# A minibinder against the thioesterase THEM4

The target is the acyl-coenzyme A thioesterase THEM4 from an Armatimonadota bacterium, or possibly one domain of it. Its site combines a strand, a neighbouring helix and several loops.

Target sequence: MAGRYAAPATRRATAAFYERSVNTLPNKLELADDDGCFVCGKSNPIGLKLEFDREGDEYVTYFTPGKEYQGYTGITHGGIVSTILDEVMARYAYVLGHNVVTGEMTVRLKRPARIGHKLRFAGRIDSENSRLMECSATATDEDGALIAQATGKLVKVR

The starting design is a 63-residue minibinder: DDDEDDDDNDLVATVVFDYDGDDNTALVKLDVNGKEFEADAKPEDQKYAIIEIFAEAEKEWKQ

The two are predicted to dock like this:
């Protein structure tokens, strides 16, 4: 419900905005796994309940968007595509044994994601050190056309 | 190479999560083609905040 969030507001850039970098995480960020995630949580009654498998060095899920996820007629909301891209990176890090939060994600939406057309989402770990994982992900259609791509900087939490 | 031959009208968006340590609330910032959007989100709302913010950005996407 849009009323639950502060309405998005245009504001002038600040020093904090110009210093995009590794986030300073709070002392006690709660990372409870209550199975309620919108993308993969089985307890979320409106969730996508996607299942993931490892295919080589990729972490993969499939999603066929239903009409309830459309923005413009016949086209899936870019936010739905983007949130799945985020999850395929973050969940890959999780199954590799890392607790992470997304600090930054860049998404490039290249082609419309058509309602009813099966999409393949694939995530990869591009680099890793003691504090940070850099990941990438793609969404492709059944013809192999690139629908969207993302990169993420995922911050390891204790 | 192949990406450089693609349509230059791609929508490119960057989302940053900047956490406040005491409240577990993130300031979620989205920058799409120089236009900025902001919202506060608690951890349980972050996936939905992403969805809402990208929906706003798609209104700016050239077809």
């Amino acid at each position: 419900m849009a009323g639950r969030y502060a309405a998005p507001a245009t504001r002038r850039a600040t020093a904090a905005f110009y210093e995009r970098s590794v986030n300073t995480l709070p002392n006690k960020l709660e990372l409870a796994d209550d199975d309620g995630c919108f993308v993969c949580g089985k307890s979320n009654p409106i969730g996508l309940k996607l299942e993931f498998d490892r295919e080589g060095d990729e972490y993969v899920t499939y999603f066929t968007p239903g009409k309830e996820y459309q923005g413009y007629t016949g086209i899936t909301h870019g936010g739905i595509v983007s949130t799945i891209l985020d999850e395929v990176m973050a969940r890959y890090a999780y199954v590799l044994g890392h607790n992470v939060v997304t600090g930054e994600m860049t998404v490039r939406l290249k082609r419309p994601a058509r309602i009813g057309h099966k999409l393949r989402f694939a995530g990869r770990i591009d680099s890793e050190n003691s504090r940070l994982m850099e990941c990438s992900a793609t969404a492709t259609d059944e013809d192999g056309a690139l629908i969207a791509q993302a990169t993420g900087k995922l911050v390891k939490v204790r | 190479d192949d990406d450089e031959d693609d349509d230059d009208n791609d929508l490119v968006a960057t989302v940053v999560f900047d956490y406040d340590g005491d409240d577990n609330t993130a300031l979620v910032k989205l920058d799409v083609n120089g236009k900025e959007f902001e919202a506060d989100a608690k951890p349980e709302d972050q996936k939905y905040a992403i969805i809402e913010i990208f929906a706003e950005a798609e209104k700016e996407w050239k077809q």

All structures here are computed, and every binding outcome is a prediction from a modelled interface, not a measurement.

The binder's first strand pairs with the target strand running from V101 to L109, while its helix lies against the target helix spanning G78 to E87. Each mutant is made from the running best, initially the starting design, and is compared with it.

## The binder's helix and second strand

We begin with Q46->S, at a binder helix position that has no steady target contact. As far as binding the target goes, the substitution is predicted to be neutral. S46 makes no lasting contact either. The pose shifts, with binder D5 forming a salt bridge to target K110 and binder Y19 meeting target V101, but to no net advantage. The starting design stays.

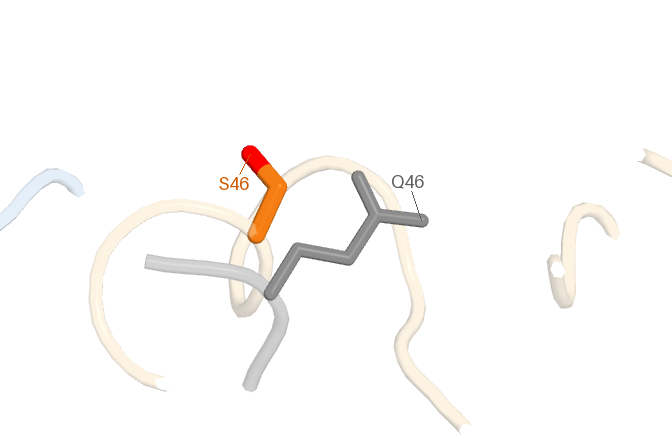
Q46->S, with the old side chain gray and the new one orange; target residues are blue in these close-ups, but none is near enough to appear here. Each close-up shows one of several predicted models, with close polar atoms joined by dashes; the discussion ignores those that don't recur across predictions.

Binder L27, on the second strand, also has no steady hold on the target. If L27->D is made, binding is likely to be comparable. The aspartate finds no partner, though a shifted pose brings binder Y19 to target V101 and binder P43 to target L31. The position probably tolerates a charge because it contributes little to the interface. The substitution is not kept.

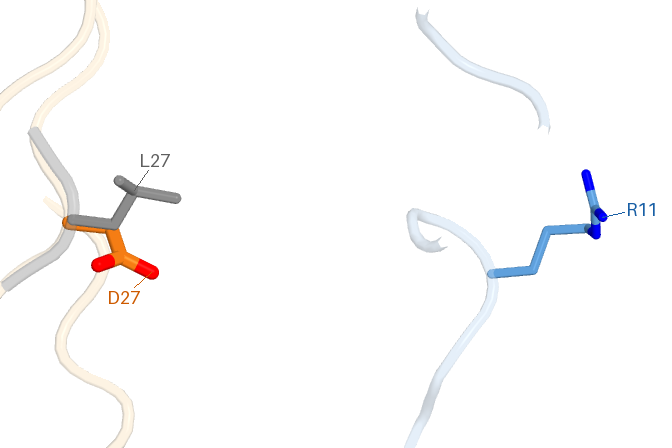
L27->D, shown with target R11.

## Along the paired strand

F17->Y adds a hydroxyl to a binder ring that rests on target T102, in a residue whose backbone hydrogen-bonds to target G103. The predicted binding outcome, with the running best as the point of comparison, is a loss. The mutant has no reliable pose, so its contacts cannot be read. One possibility is that the site has no room for the extra polar group.

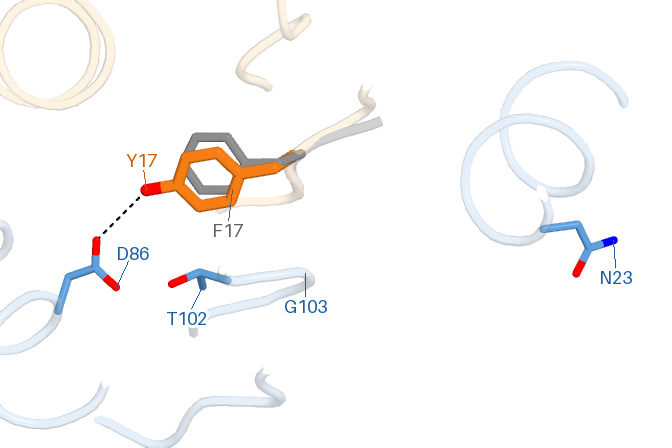
F17->Y, with target N23, D86, T102 and G103.

F17->L puts a branched aliphatic side chain in place of the same ring over target T102. Due to this substitution, the modelled interaction is undermined. Again the binder cannot be placed with confidence. Leucine is nonpolar too, which suggests that hydrophobicity alone is not enough here.

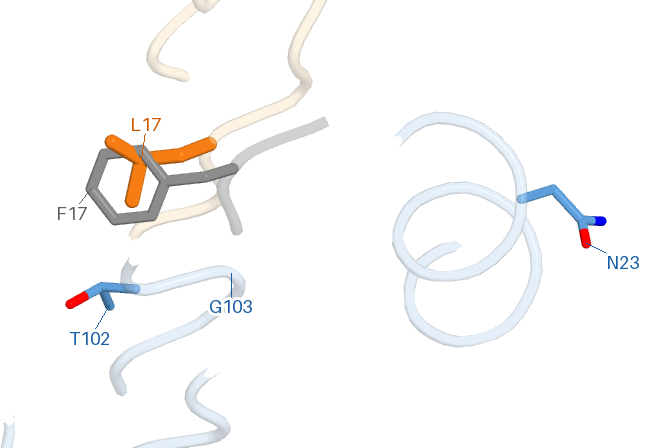
F17->L, with target N23, T102 and G103.

Binder V15 hydrogen-bonds to target M105, backbone to backbone. The V15->T mutant should, by prediction, bind the target less tightly than the running best. Its pose is uncertain. Threonine has nearly the shape of valine and the same backbone groups, so the likely problem is a hydroxyl in surroundings that prefer a nonpolar group.

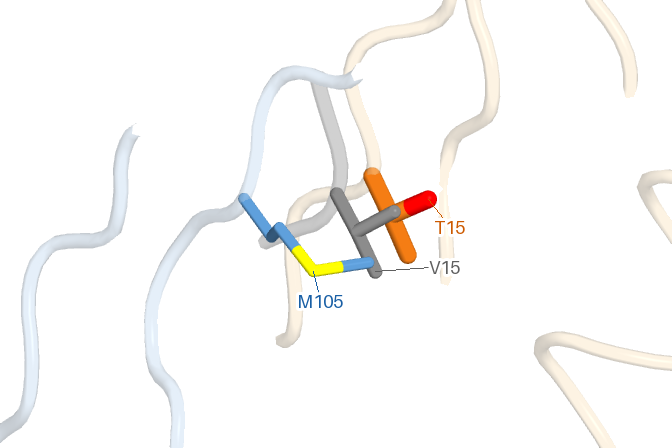
V15->T, beside target M105.

The next mutant combines L11->I and K62->R. Binder L11 lies against target L109 and shares a backbone hydrogen bond with it, while binder K62 has no steady contact. For binding, the pair is predicted to be neutral. The pose shifts, I11 preserves both interactions with L109, and R62 only grazes target Y72. These conservative changes seem to leave the chemistry much as it was, and neither is adopted from this mutant.

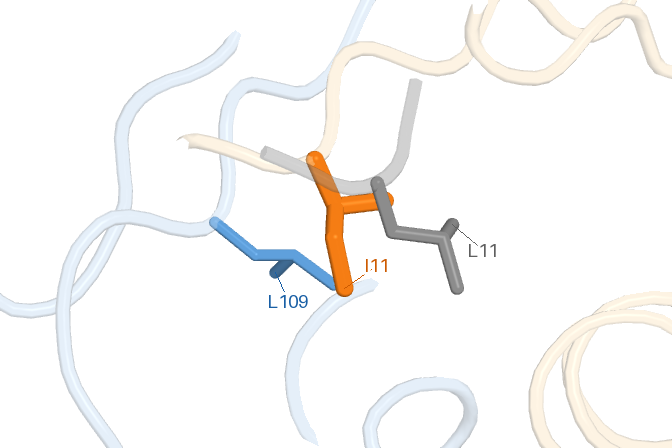
L11->I, beside target L109.

F17->Q replaces the binder ring at target T102 with a flexible polar amide. If it is made, binding is expected to be poorer. No convincing pose emerges. With tyrosine, leucine and glutamine all falling short, the inference is that this spot suits a flat, wholly nonpolar ring. F17 stays.

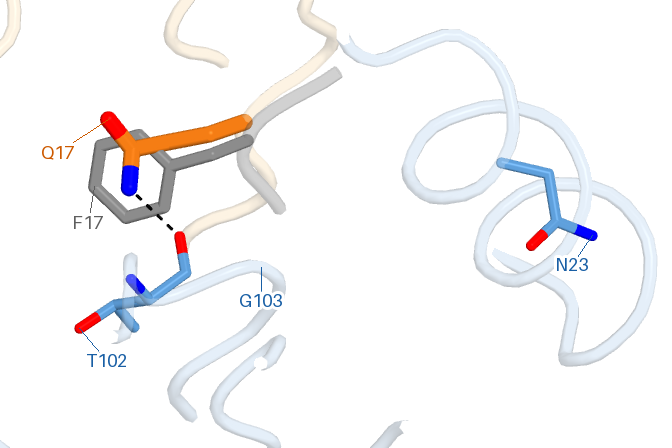
F17->Q, with target N23, T102 and G103.

## Where the helices meet

Binder F54 sits against target G79, S82 and V107, between the target's helix and strand. The computed binding outcome for F54->N, relative to the running best, is a loss. The model settles on no trustworthy arrangement. Glycine and serine leave space that a large ring can cover, and a small polar asparagine probably leaves it unfilled.

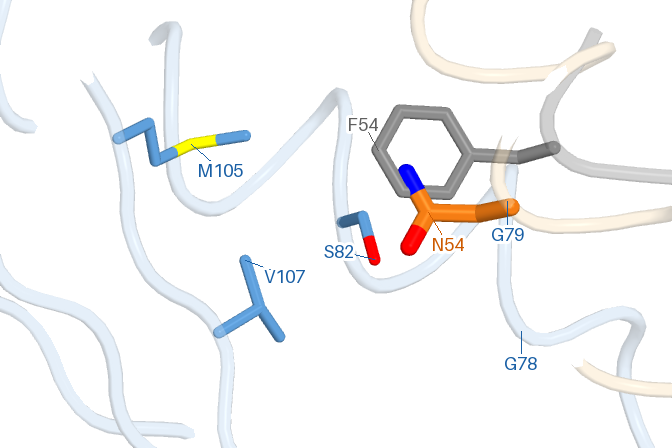
F54->N, with target G78, G79, S82, M105 and V107.

K47->L alters a binder lysine that touches target C37 and forms salt bridges with target D86 and E87. Due to this substitution, the interaction is predicted to be undermined. The pose becomes doubtful. Leucine can mimic part of lysine's hydrocarbon stem but has no charge, so it would presumably leave the acidic pair without a partner.

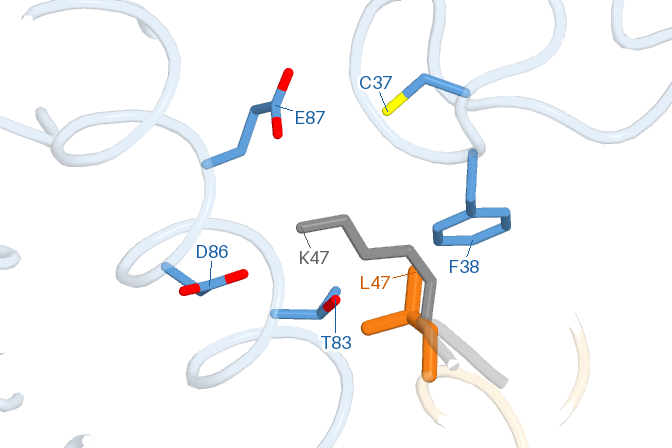
K47->L laid onto the earlier design's pose, with target C37, F38, T83, D86 and E87.

L27->A and Y48->L come together. Binder L27 has no steady contact, whereas binder Y48 leans on target F38 and hydrogen-bonds to target N44. In the prediction, this mutant should bind as well as the running best. Neither new residue engages the target steadily, but binder Y19 gains contact with target V101 and binder E58 gains a hydrogen bond to target H77. The tyrosine's contacts may be dispensable, or these gains may offset their loss. The running best is unchanged.

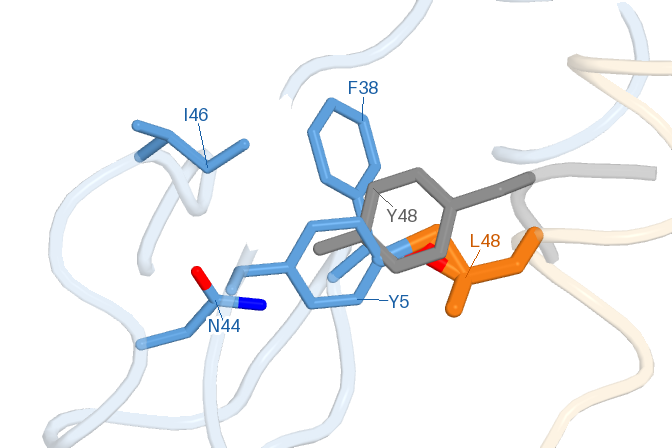
Y48->L, with target Y5, F38, N44 and I46.

Another pair is V15->S and I51->V. Binder V15 makes the backbone bond to target M105, and binder I51 nestles among target F38, G79, I80 and T83. As far as binding goes, the combination is predicted to be detrimental. It yields no dependable pose. Serine brings a hydroxyl to position 15, as threonine did, and valine removes a carbon from a well-packed spot. Either or both could be responsible.

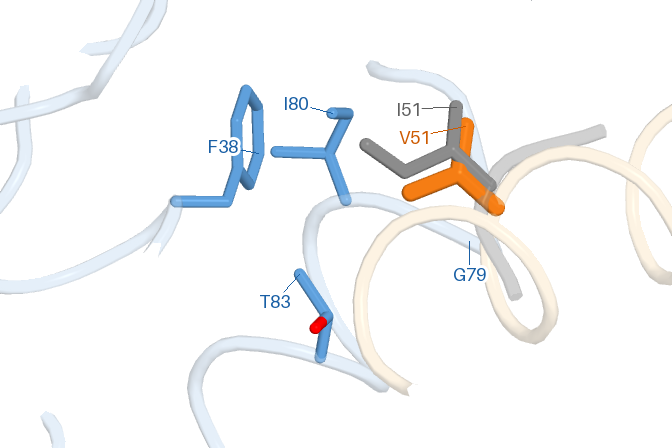
I51->V, with target F38, G79, I80 and T83.

K47->W puts a bulky ring system where the binder's lysine meets target C37, D86 and E87. If it is made, binding is likely to be poorer. The binder's placement is again unresolved. Leucine and tryptophan differ greatly in size but both lack a positive charge, which points to the missing salt bridges as the shared cause. K47 stays.

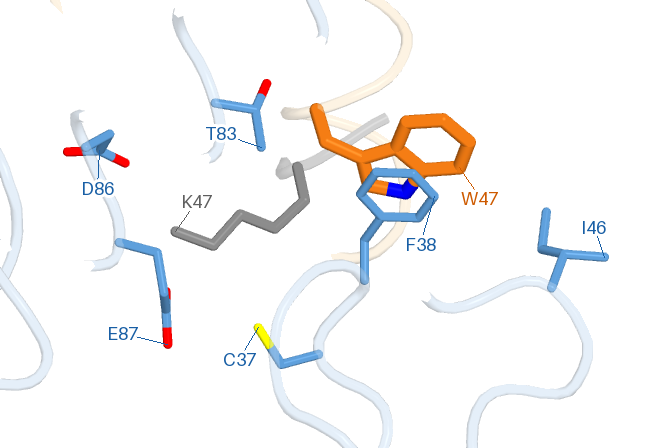
K47->W, with target C37, F38, I46, T83, D86 and E87.

## The binder's sheet and the helix beside it

This mutant joins L11->I with V15->F. Binder L11 has side-chain and backbone contacts with target L109, and binder V15 has its backbone bond to target M105. The predicted outcome against the running best is a gain. I11 behaves as leucine did, while F15 keeps the backbone bond and adds packing against target S82 and M105. Binder F54 gives up target S82 and V107, binder Y19 reaches target V101, and binder E58 hydrogen-bonds to target H77.

The new ring plausibly fills space between the target's strand and helix, which would fit the poor showing of small polar residues at position 15. However, V15->F is never tested alone, so the credit belongs to the pair. Both substitutions enter the running best.

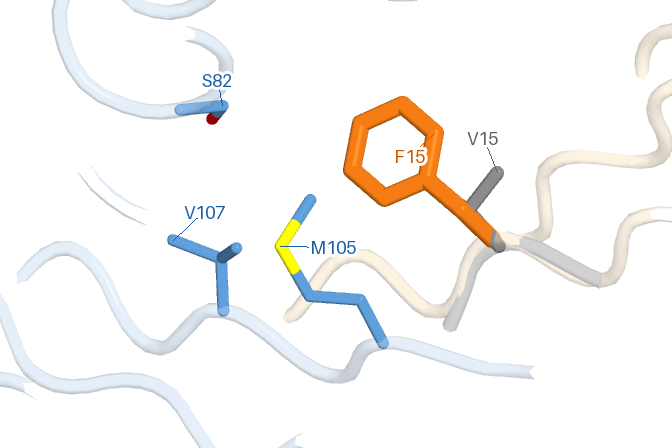
V15->F, with target S82, M105 and V107.

E56->K reverses the charge at a binder helix position with no steady target contact. With this substitution, the computed interaction is essentially undisturbed in strength. K56 finds no target partner. As the pose shifts, binder K47 gains packing on target D86 and binder V16 loses it on target Y18, perhaps an even trade. The running best keeps E56.

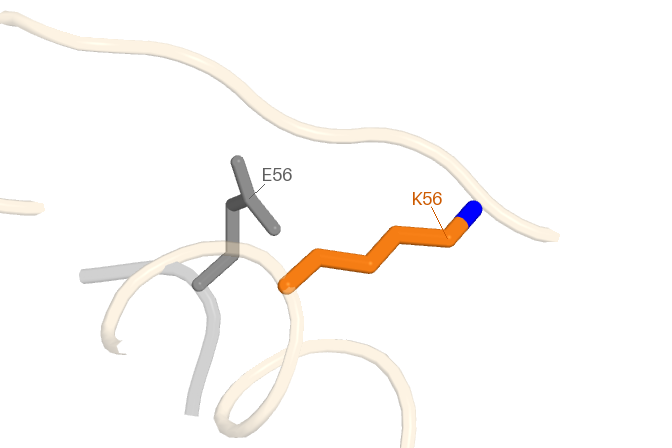
E56->K, with no target residue near enough to be drawn.

A26->V enlarges a residue on the binder's second strand that has no steady contact with the target. This mutant is predicted to bind more tightly than the running best. V26 makes no steady contact either, and the binder actually loses its T14 hydrogen bond to target T106, its N24 packing on target L29 and its K47 packing on target C37. The contacts do not explain the gain. Valine favors strands and might steady the binder's fold, but that is conjecture. V26 is carried forward.

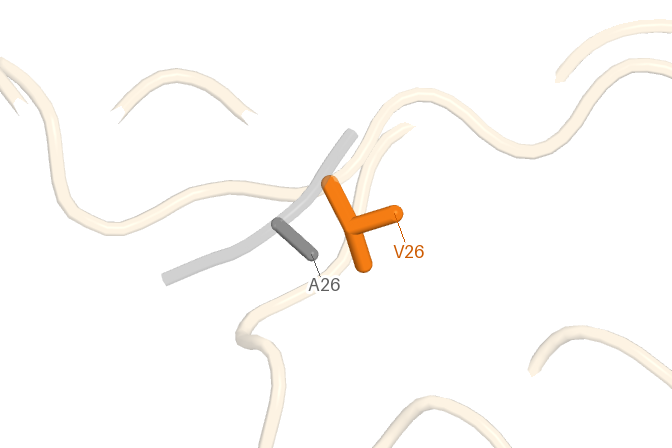
A26->V, with no target residue within drawing range.

Binder V16, on the first strand, only brushes target G103 and E104. For binding the target, V16->L is expected to be neutral. The longer leucine reaches target Y18, but this contact apparently adds too little to matter. V16 is retained.

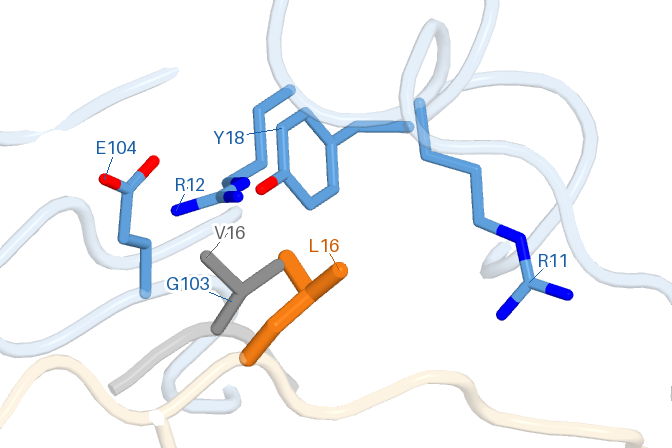
V16->L, with target R11, R12, Y18, G103 and E104.

E56->K now returns in a design carrying V26, with binder E56 still lacking a steady target contact. If it is made here, binding is predicted to be better. K56 itself remains unengaged, but the pose shifts. Binder T14 meets target F17, and binder D18 lies against target R20 and hydrogen-bonds to the backbone of target S21. Any benefit appears to be indirect, and the earlier neutral result suggests that it depends on the surrounding sequence. K56 joins the running best.

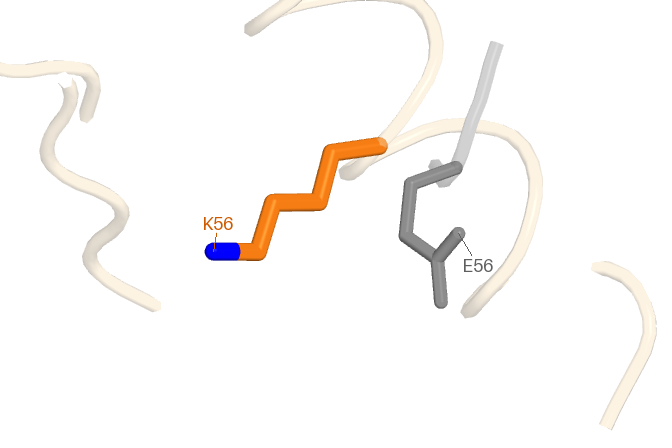
E56->K in the design carrying V26, with no target residue close enough to show.

## The whole interface

The best design overall carries L11->I, V15->F, A26->V and E56->K: DDDEDDDDNDIVATFVFDYDGDDNTVLVKLDVNGKEFEADAKPEDQKYAIIEIFAKAEKEWKQ

Its modelled interface is confident, and it is predicted to bind far better than the starting design.

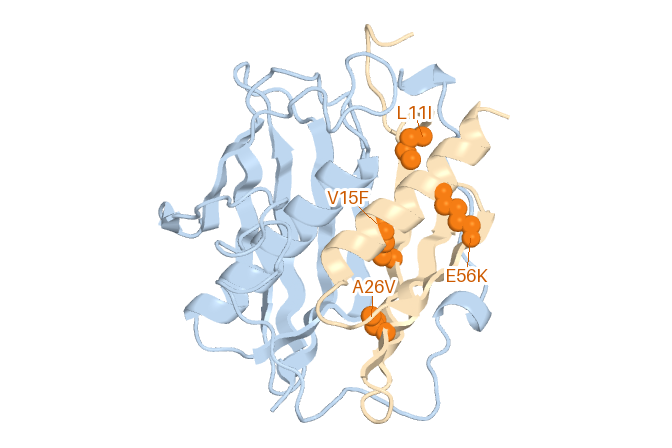
The final complex, with the target pale blue, the binder pale orange and the side chains that differ from the start as orange spheres.

The predictions favor a binder strand whose residues 11, 13, 15 and 17 pair through the backbone with target L109, V107, M105 and G103. Position 11 accepts leucine or isoleucine. Position 15 appears to need a nonpolar side chain, and the best design has phenylalanine there against target S82, M105 and V107. Position 17 favors phenylalanine over every alternative tried.

On the binder's helix, the predictions favor a positive charge at 47 for target D86 and E87, and a large nonpolar ring at 54 over target G78 and G79. Isoleucine at 51 fits among target F38, I80 and T83, though its role is not tested alone. Acidic binder residues D5, D7 and D10 complement target R108, K110 and R111 in the model. Away from direct contact, valine at 26 is favored, as is lysine at 56 once V26 is present, while positions 16, 27, 46 and 48 tolerate the changes tried.

What the predictions disfavor is a small polar residue at binder position 15 or 54, a replacement for the phenylalanine at 17, or an uncharged side chain at 47 facing the target's acidic pair.